Biochemist: The target is a histidine kinase/HSP90-like ATPase domain-containing protein from Pseudodesulfovibrio: MQAIVRWVVMPRRADVAIINAGLEAWMAVERFAPIDSRRLQVCVEGVFSYCVGAIRAGGGAEDIAVTLFRIDERLRVLIQHSGPPGEWDDCLKLDGCPSIKRTSFDAMGLFIARELLHSLSCDSRYDMAAGASLRTYDLAYLPGQGSVPR

The starting minibinder is: SLLEKLLEAMSDEERRKLFKKYFGFPLEWLKSKGLDEKLEEVKKIAEEDADVDEATELFLAVYNLMRKDAEN

Computed backbone of the complex, before any changes:
């Protein structure tokens, strides 16, 4: 699996605009429908903002890496950082409903993204080279009006 | 906003499904901020068979407040 493009940015919510501008341009060149581009960009914004919130809540400033892949007819976006886990990471690992009693902008963005994606998963692995745990959010999107209803 | 443009492109049925599942987020946020008058307005729309365009307008209004608060 070969990356199409990779962005590395500081954990600032506004910087998602850099990533989404690139994503929009690439999807237009590859002739994806505008609705698919909007859906994926909303998802990337939601998960990216969630990661920023987790990093800042931990008092850190770890960079966030965003990598675009294409696998057959699916698009896949990995959002990775070495910061702390997000509040809702365990919910992503379980097939359960989120608790809305502790809502935030980041929680809403995360769960809207989960609704629009074919799948949204989170994993963490210890990175020996970095000496830290690397968190990977895996956004799988199925374009072309083939999105699975939720 | 990007979410606004997306919601405008969705069908009525798609928006109703999304709101049925996630209208609770703006409601709980309003409770947490003590915005009682806006909370009652949103609850009234959520409990009635409200027009989907009106529900979209309210959802986006609270979403933008939440976004602005998060940016600060």
């Amino acid at each position: 699996m070969q990356a199409i493009v990779r962005w590395v940015v500081m954990p600032r919510r506004a910087d998602v605009a850099i990533i989404n501008a690139g994503l929009e341009a690439w999807m237009a060149v590859e002739r994806f429908a505008p609705i698919d581009s909007r859906r994926l960009q909303v998802c990337v914004e939601g998960v990216f903002s969630y990661c920023v919130g987790a990093i800042r809540a931990g008092g850190g400033a770890e960079d966030i890496a965003v990598t675009l892949f294409r696998i057959d007819e699916r698009l896949r976006v990995l959002i990775q950082h070495s910061g702390p886990p997000g509040e809702w990471d365990d919910c992503l690992k379980l097939d359960g409903c989120p608790s809305i009693k502790r809502t935030s902008f980041d929680a809403m963005g995360l769960f809207i993204a989960r609704e629009l994606l074919h799948s949204l998963s989170c994993d963490s692995r210890y990175d020996m080279a970095a000496g830290a745990s690397l968190r990977t959010y895996d956004l799988a999107y199925l374009p072309g009006q083939g999105s699975v209803p939720r | 906003s990007l979410l606004e443009k997306l919601l405008e492109a969705m069908s009525d049925e798609e928006r109703r499904k999304l709101f049925k599942k996630y209208f609770g987020f703006p409601l709980e946020w309003l409770k947490s901020k003590g915005l009682d008058e806006k909370l009652e307005e949103v609850k009234k729309i959520a409990e009635e068979d409200a027009d989907v365009d009106e529900a979209t307008e309210l959802f986006l209004a609270v979403y933008n407040l939440m976004r602005k608060d998060a940016e600060n």

Structural biologist: Every structure and outcome we discuss is a computational prediction, not a measurement.

Biochemist: Binder Phe59, in helix 4, rests against target Met108. What does F59L do?

Structural biologist: The variant ranks lower. Leu59 makes no lasting contact, and binder Glu28 loses target Thr103. Leucine may be too short to reach the methionine.

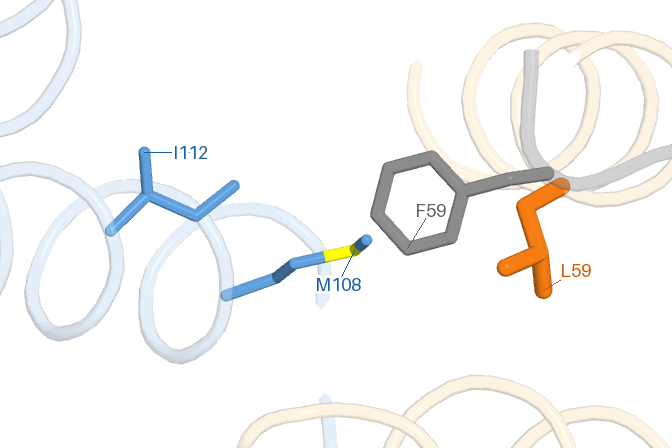
F59L near Met108 and Ile112, with the old side chain gray, the new one orange and target residues blue. The close-ups each come from a single predicted structure, whose polar contacts are dashed; only those that persist from model to model count as bonds in the text.

Biochemist: Leu6, in binder helix 1, packs against target Arg38, Arg39 and Val42. How about L6D?

Structural biologist: It ranks far lower, with no reliable binding pose. Leucine probably covers the valine and the arginines' hydrocarbon stems, which a short, charged aspartate cannot do.

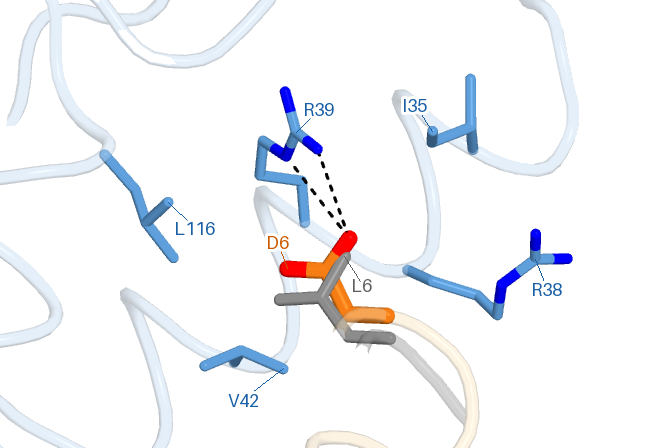
L6D with target Arg38, Arg39 and Val42.

Biochemist: And E28R, in helix 2, where the glutamate lies against target Ile100, Lys101 and Thr103?

Structural biologist: The ranking hardly moves. Arg28 keeps only Thr103, so the glutamate's other contacts with this loop seem dispensable.

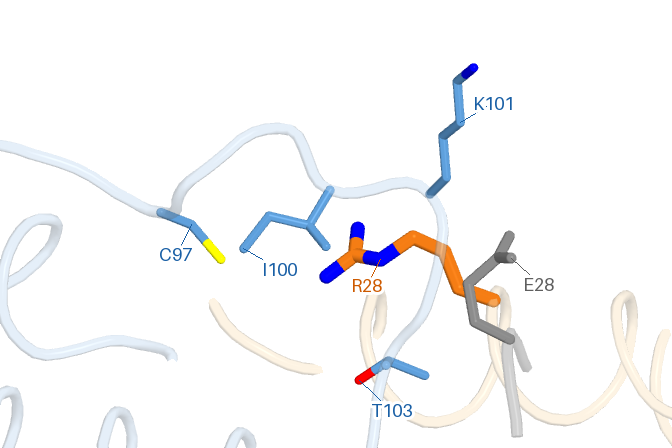
E28R beside target Ile100, Lys101 and Thr103.

Biochemist: Phe25, also in helix 2, meets target Thr103, Ala107, Met108 and Phe111. What happens with F25H?

Structural biologist: It ranks about level. His25 touches target Ile100, Thr103 and Met108 and hydrogen-bonds to Thr103, while binder Lys21 stops packing on target Glu115. A flat ring with a new polar contact may offset the lost packing.

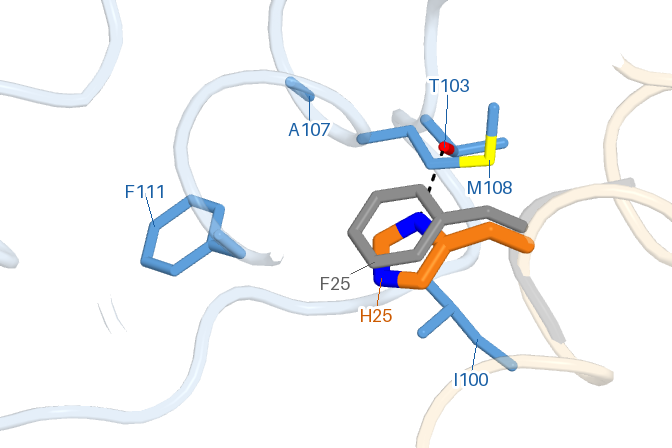
F25H among target Ile100, Thr103, Ala107, Met108 and Phe111.

Biochemist: Met10, in a binder loop, only grazes target Leu116. What about M10G?

Structural biologist: That ranks far lower, and the binder has no convincing placement. So faint a contact doesn't explain it; glycine may loosen the loop or remove support within the binder.

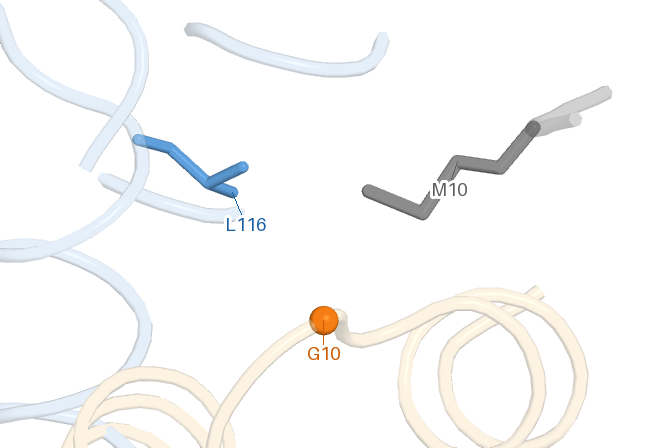
M10G near target Leu116, with the variant laid onto the earlier design's pose.

Biochemist: F25R replaces the ring beside target Met108 and Phe111 again. How does it fare?

Structural biologist: Lower than the baseline, and its pose is uncertain. This largely nonpolar patch accepts phenylalanine or histidine, but apparently not a long, charged chain.

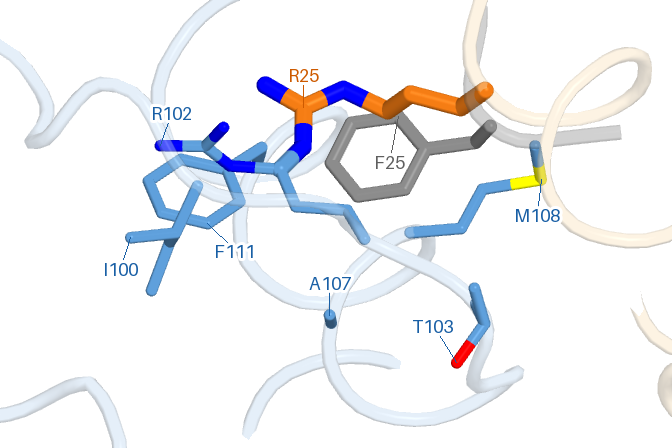
F25R with target Arg102, Thr103, Met108 and Phe111.

Biochemist: Ala55, in helix 4, has no stable contact with the target. Does A55L matter?

Structural biologist: It ranks higher and becomes the baseline. Leu55 makes no stable contact either, so the interface offers no explanation. It might improve the binder's own packing.

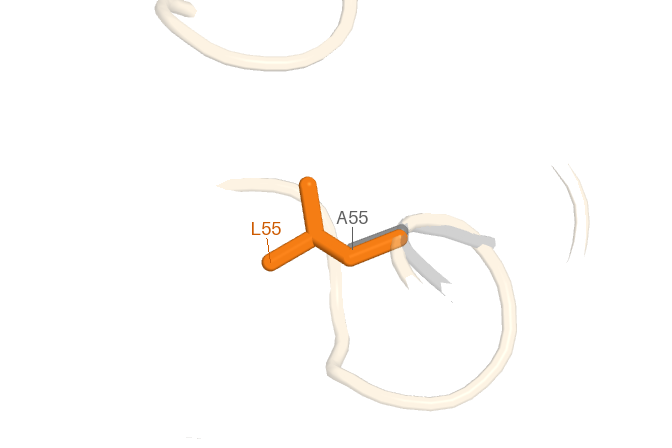
A55L, with no target residue close enough to draw.

Biochemist: Lys21, in helix 2, packs against target Glu115 and forms a salt bridge with it. What comes of K21Y?

Structural biologist: The variant ranks lower. Tyr21 merely brushes target Cys97 and Ile100, which probably cannot make up for the lost charge pair.

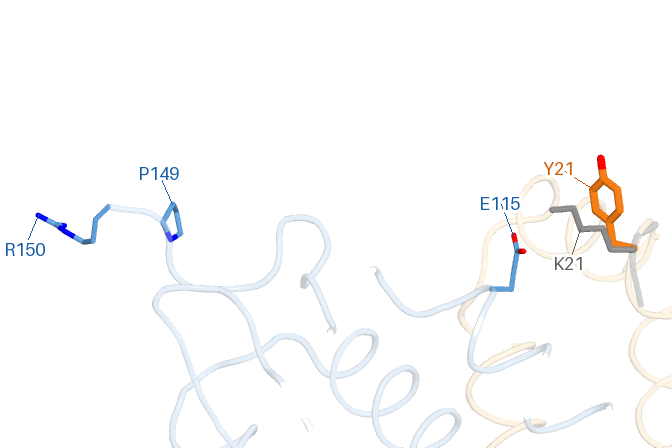
K21Y near target Glu115, Pro149 and Arg150.

Biochemist: And A61K, at a helix 4 position without steady target contact?

Structural biologist: The ranking is essentially unchanged. Lys61 also stays off the target, presumably in a spot with room for a charge.

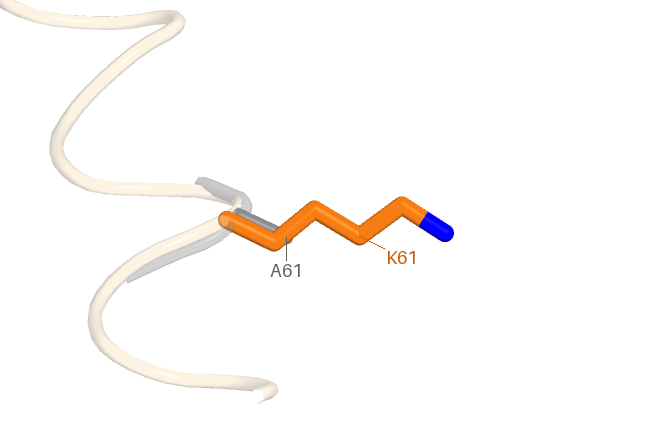
A61K, with no target residue within drawing range.

Biochemist: In helix 1, Ala9 skims target Ile35 and Arg38; in helix 4, Met66 contacts target Ser104, Phe105 and Met108. What does A9I+M66I give?

Structural biologist: A lower rank. Ile9 now packs against Ile35 and Arg38, but Ile66 retains only Phe105, and binder Glu28 loses target Thr103. Methionine's reach may be missed, though the two replacements cannot be judged separately.

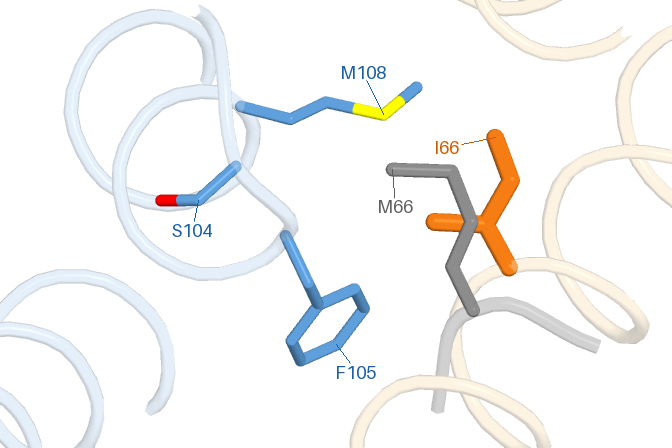
M66I beside target Ser104, Phe105 and Met108.

Biochemist: In the baseline, Leu2 of helix 1 touches target Gln41, and Glu28 touches target Thr103. How does L2K+E28D do?

Structural biologist: It ranks far higher, and both replacements join Leu55 in the baseline. Lys2 forms a salt bridge with target Glu24 and packs on and hydrogen-bonds to Gln41. Asp28 lies against target Arg102 in another salt bridge. Binder Phe25 shifts from Thr103 to Arg102, while binder Ser32 gains Thr103 and Ala9 settles against Arg38. The charge pairs plausibly help, but neither replacement can take the credit alone.

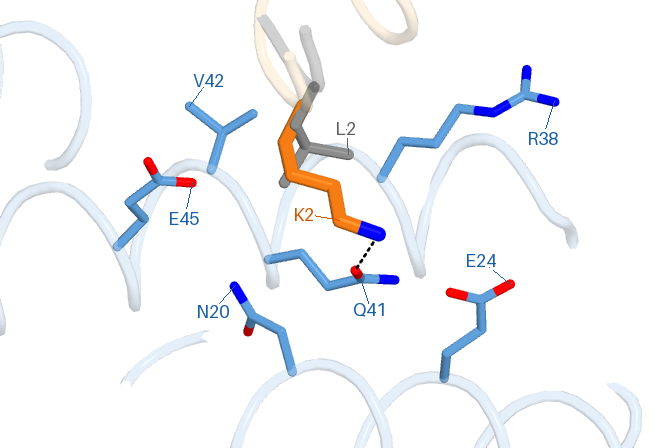
L2K with target Glu24, Arg38, Gln41 and Val42.

Biochemist: Glu71, at the end of helix 4, holds no regular target contact. What about E71D?

Structural biologist: It ranks much the same. Asp71 only grazes target Arg13, probably too lightly to matter.

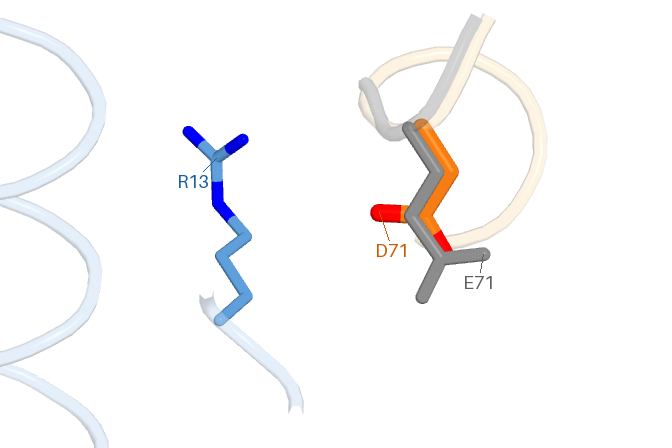
E71D near target Arg13.

Biochemist: Leu6 now sits against target Ile35, Arg38, Arg39 and Val42. What does L6W do?

Structural biologist: This variant ranks far lower. Trp6 keeps Val42 and reaches target Ile112, but leaves Ile35 and both arginines. Being hydrophobic is apparently not enough; the large ring probably doesn't fit leucine's site.

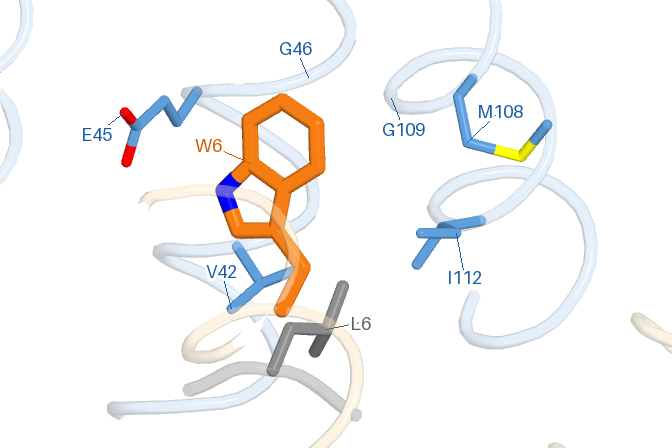
L6W near target Val42 and Ile112, with the old binder laid onto the new pose.

Biochemist: Ser32, in helix 2, contacts target Thr103, and Phe59 now just brushes target Met108 and Ile112. And S32H+F59I?

Structural biologist: Far lower again. Neither new residue holds a contact with the target. Together with F59L, this hints that position 59 needs its ring, but His32 may also contribute.

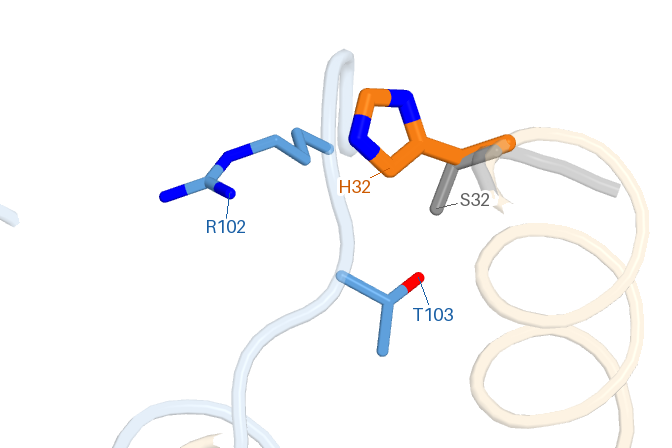
S32H beside target Arg102 and Thr103.

Biochemist: What about L6E, replacing the leucine that covers target Ile35, Arg38, Arg39 and Val42?

Structural biologist: It ranks far lower, and no dependable pose emerges. Glutamate's extra length over aspartate doesn't help, suggesting that nonpolar packing matters more here than matching the arginines' charge.

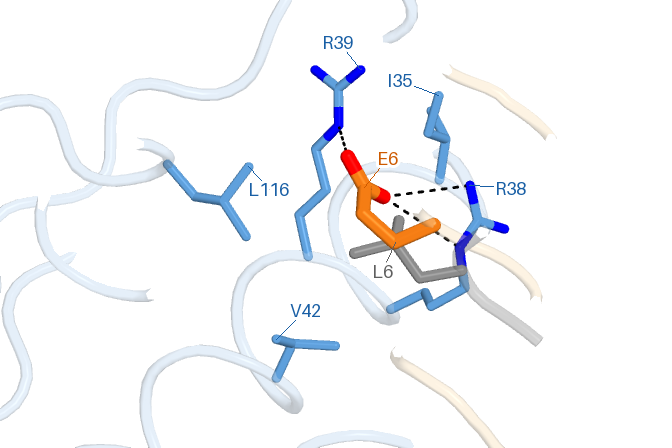
L6E among target Ile35, Arg38, Arg39 and Val42.

Biochemist: Lys2 has its salt bridge to target Glu24 and its hydrogen bond to Gln41. What happens with K2V?

Structural biologist: The variant ranks higher, so Val2 enters the baseline. It packs against target Arg38, Gln41 and Val42. Binder Lys5 gains Arg38, Ala9 trades Arg38 for Ile35, and Leu6 gives up Ile35. Compact packing seems worth more here than lysine's polar bonds.

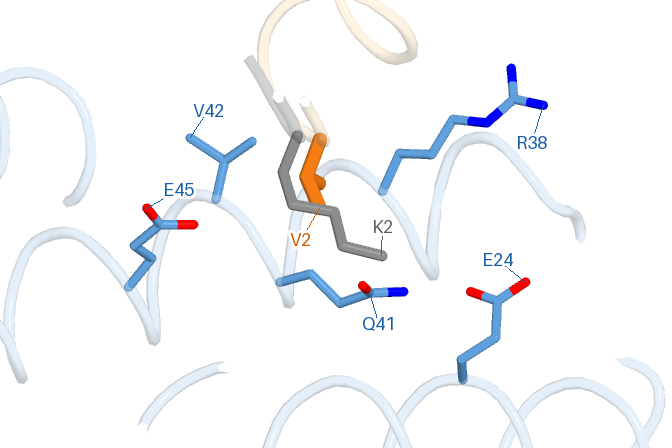
K2V with target Glu24, Arg38, Gln41 and Val42.

Biochemist: Leu6 contacts target Arg38, Arg39 and Val42, while Arg67, in helix 4, lies on target Phe105. How does L6V+R67L fare?

Structural biologist: It ranks far lower. Both new residues keep those partners, and binder Val2 loses target Gln41, so the contacts explain little. Valine may underfill the site, or arginine may suit Phe105 better; the pair leaves that open.

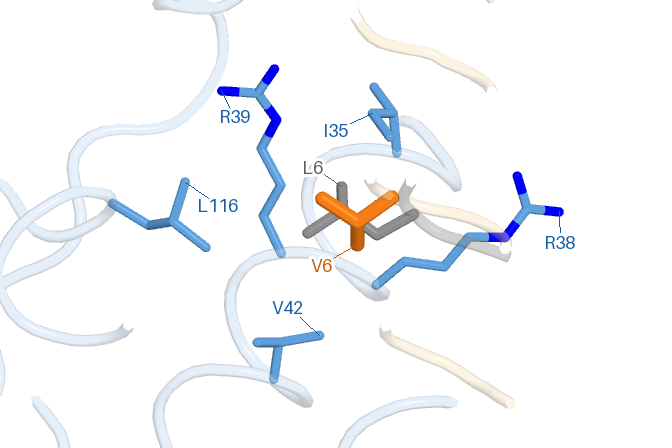
L6V with target Arg38, Arg39 and Val42.

Biochemist: Glu71 now lightly touches target Arg13. What does E71A change?

Structural biologist: The rank stays about the same. Ala71 loses that touch, so the acid appears unnecessary.

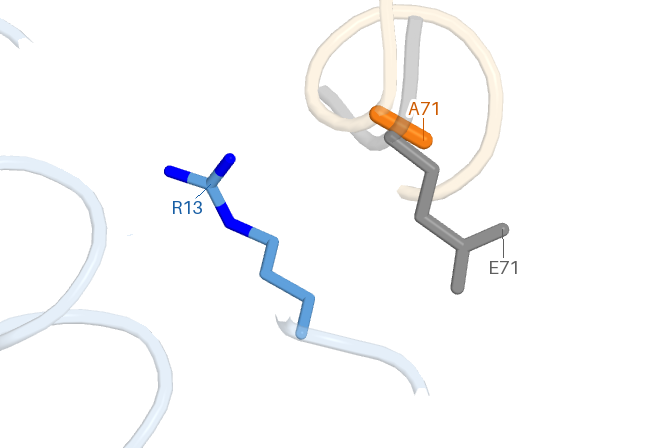
E71A near target Arg13.

Biochemist: Which design comes out best overall?

Structural biologist: The one carrying L2V+E28D+A55L, which ranks far higher than the start and has a confidently predicted interface: SVLEKLLEAMSDEERRKLFKKYFGFPLDWLKSKGLDEKLEEVKKIAEEDADVDELTELFLAVYNLMRKDAEN

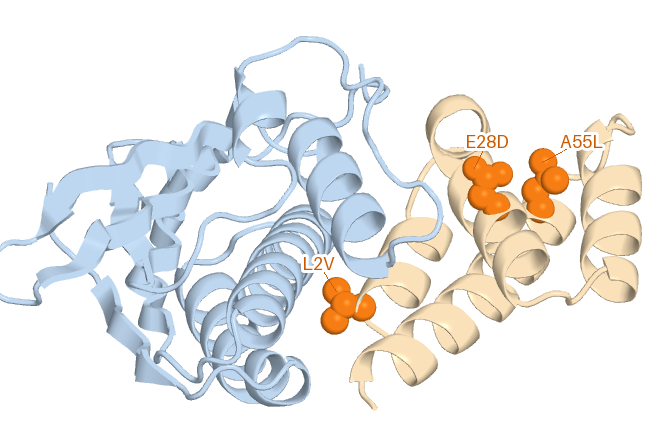
The whole final complex, with the target pale blue, the binder pale orange and side chains that differ from the start as orange spheres.

Biochemist: So what does this target want from a binder?

Structural biologist: The predictions favor nonpolar side chains of the right size against target Arg38, Arg39 and Val42: valine at binder position 2 and, above all, leucine at 6. In helix 2, they favor lysine at 21 for target Glu115 and a ring at 25 near Met108. Aspartate at 28 pairs with target Arg102, though its benefit is never isolated.

Binder Tyr63, Met66, Arg67 and Ala70 cover target Phe105, with Tyr63 and Met66 also reaching Met108. Binder Tyr22 hydrogen-bonds to target Glu115 and the Phe111 backbone, and binder Glu14 pairs with target Arg39, although neither is varied. Met10, Leu55 and Phe59 look worth keeping despite little direct contact, while positions 61 and 71 tolerate the replacements tried.

The predictions argue against acids or tryptophan at 6, glycine at 10, tyrosine at 21, arginine at 25 and smaller aliphatic side chains at 59.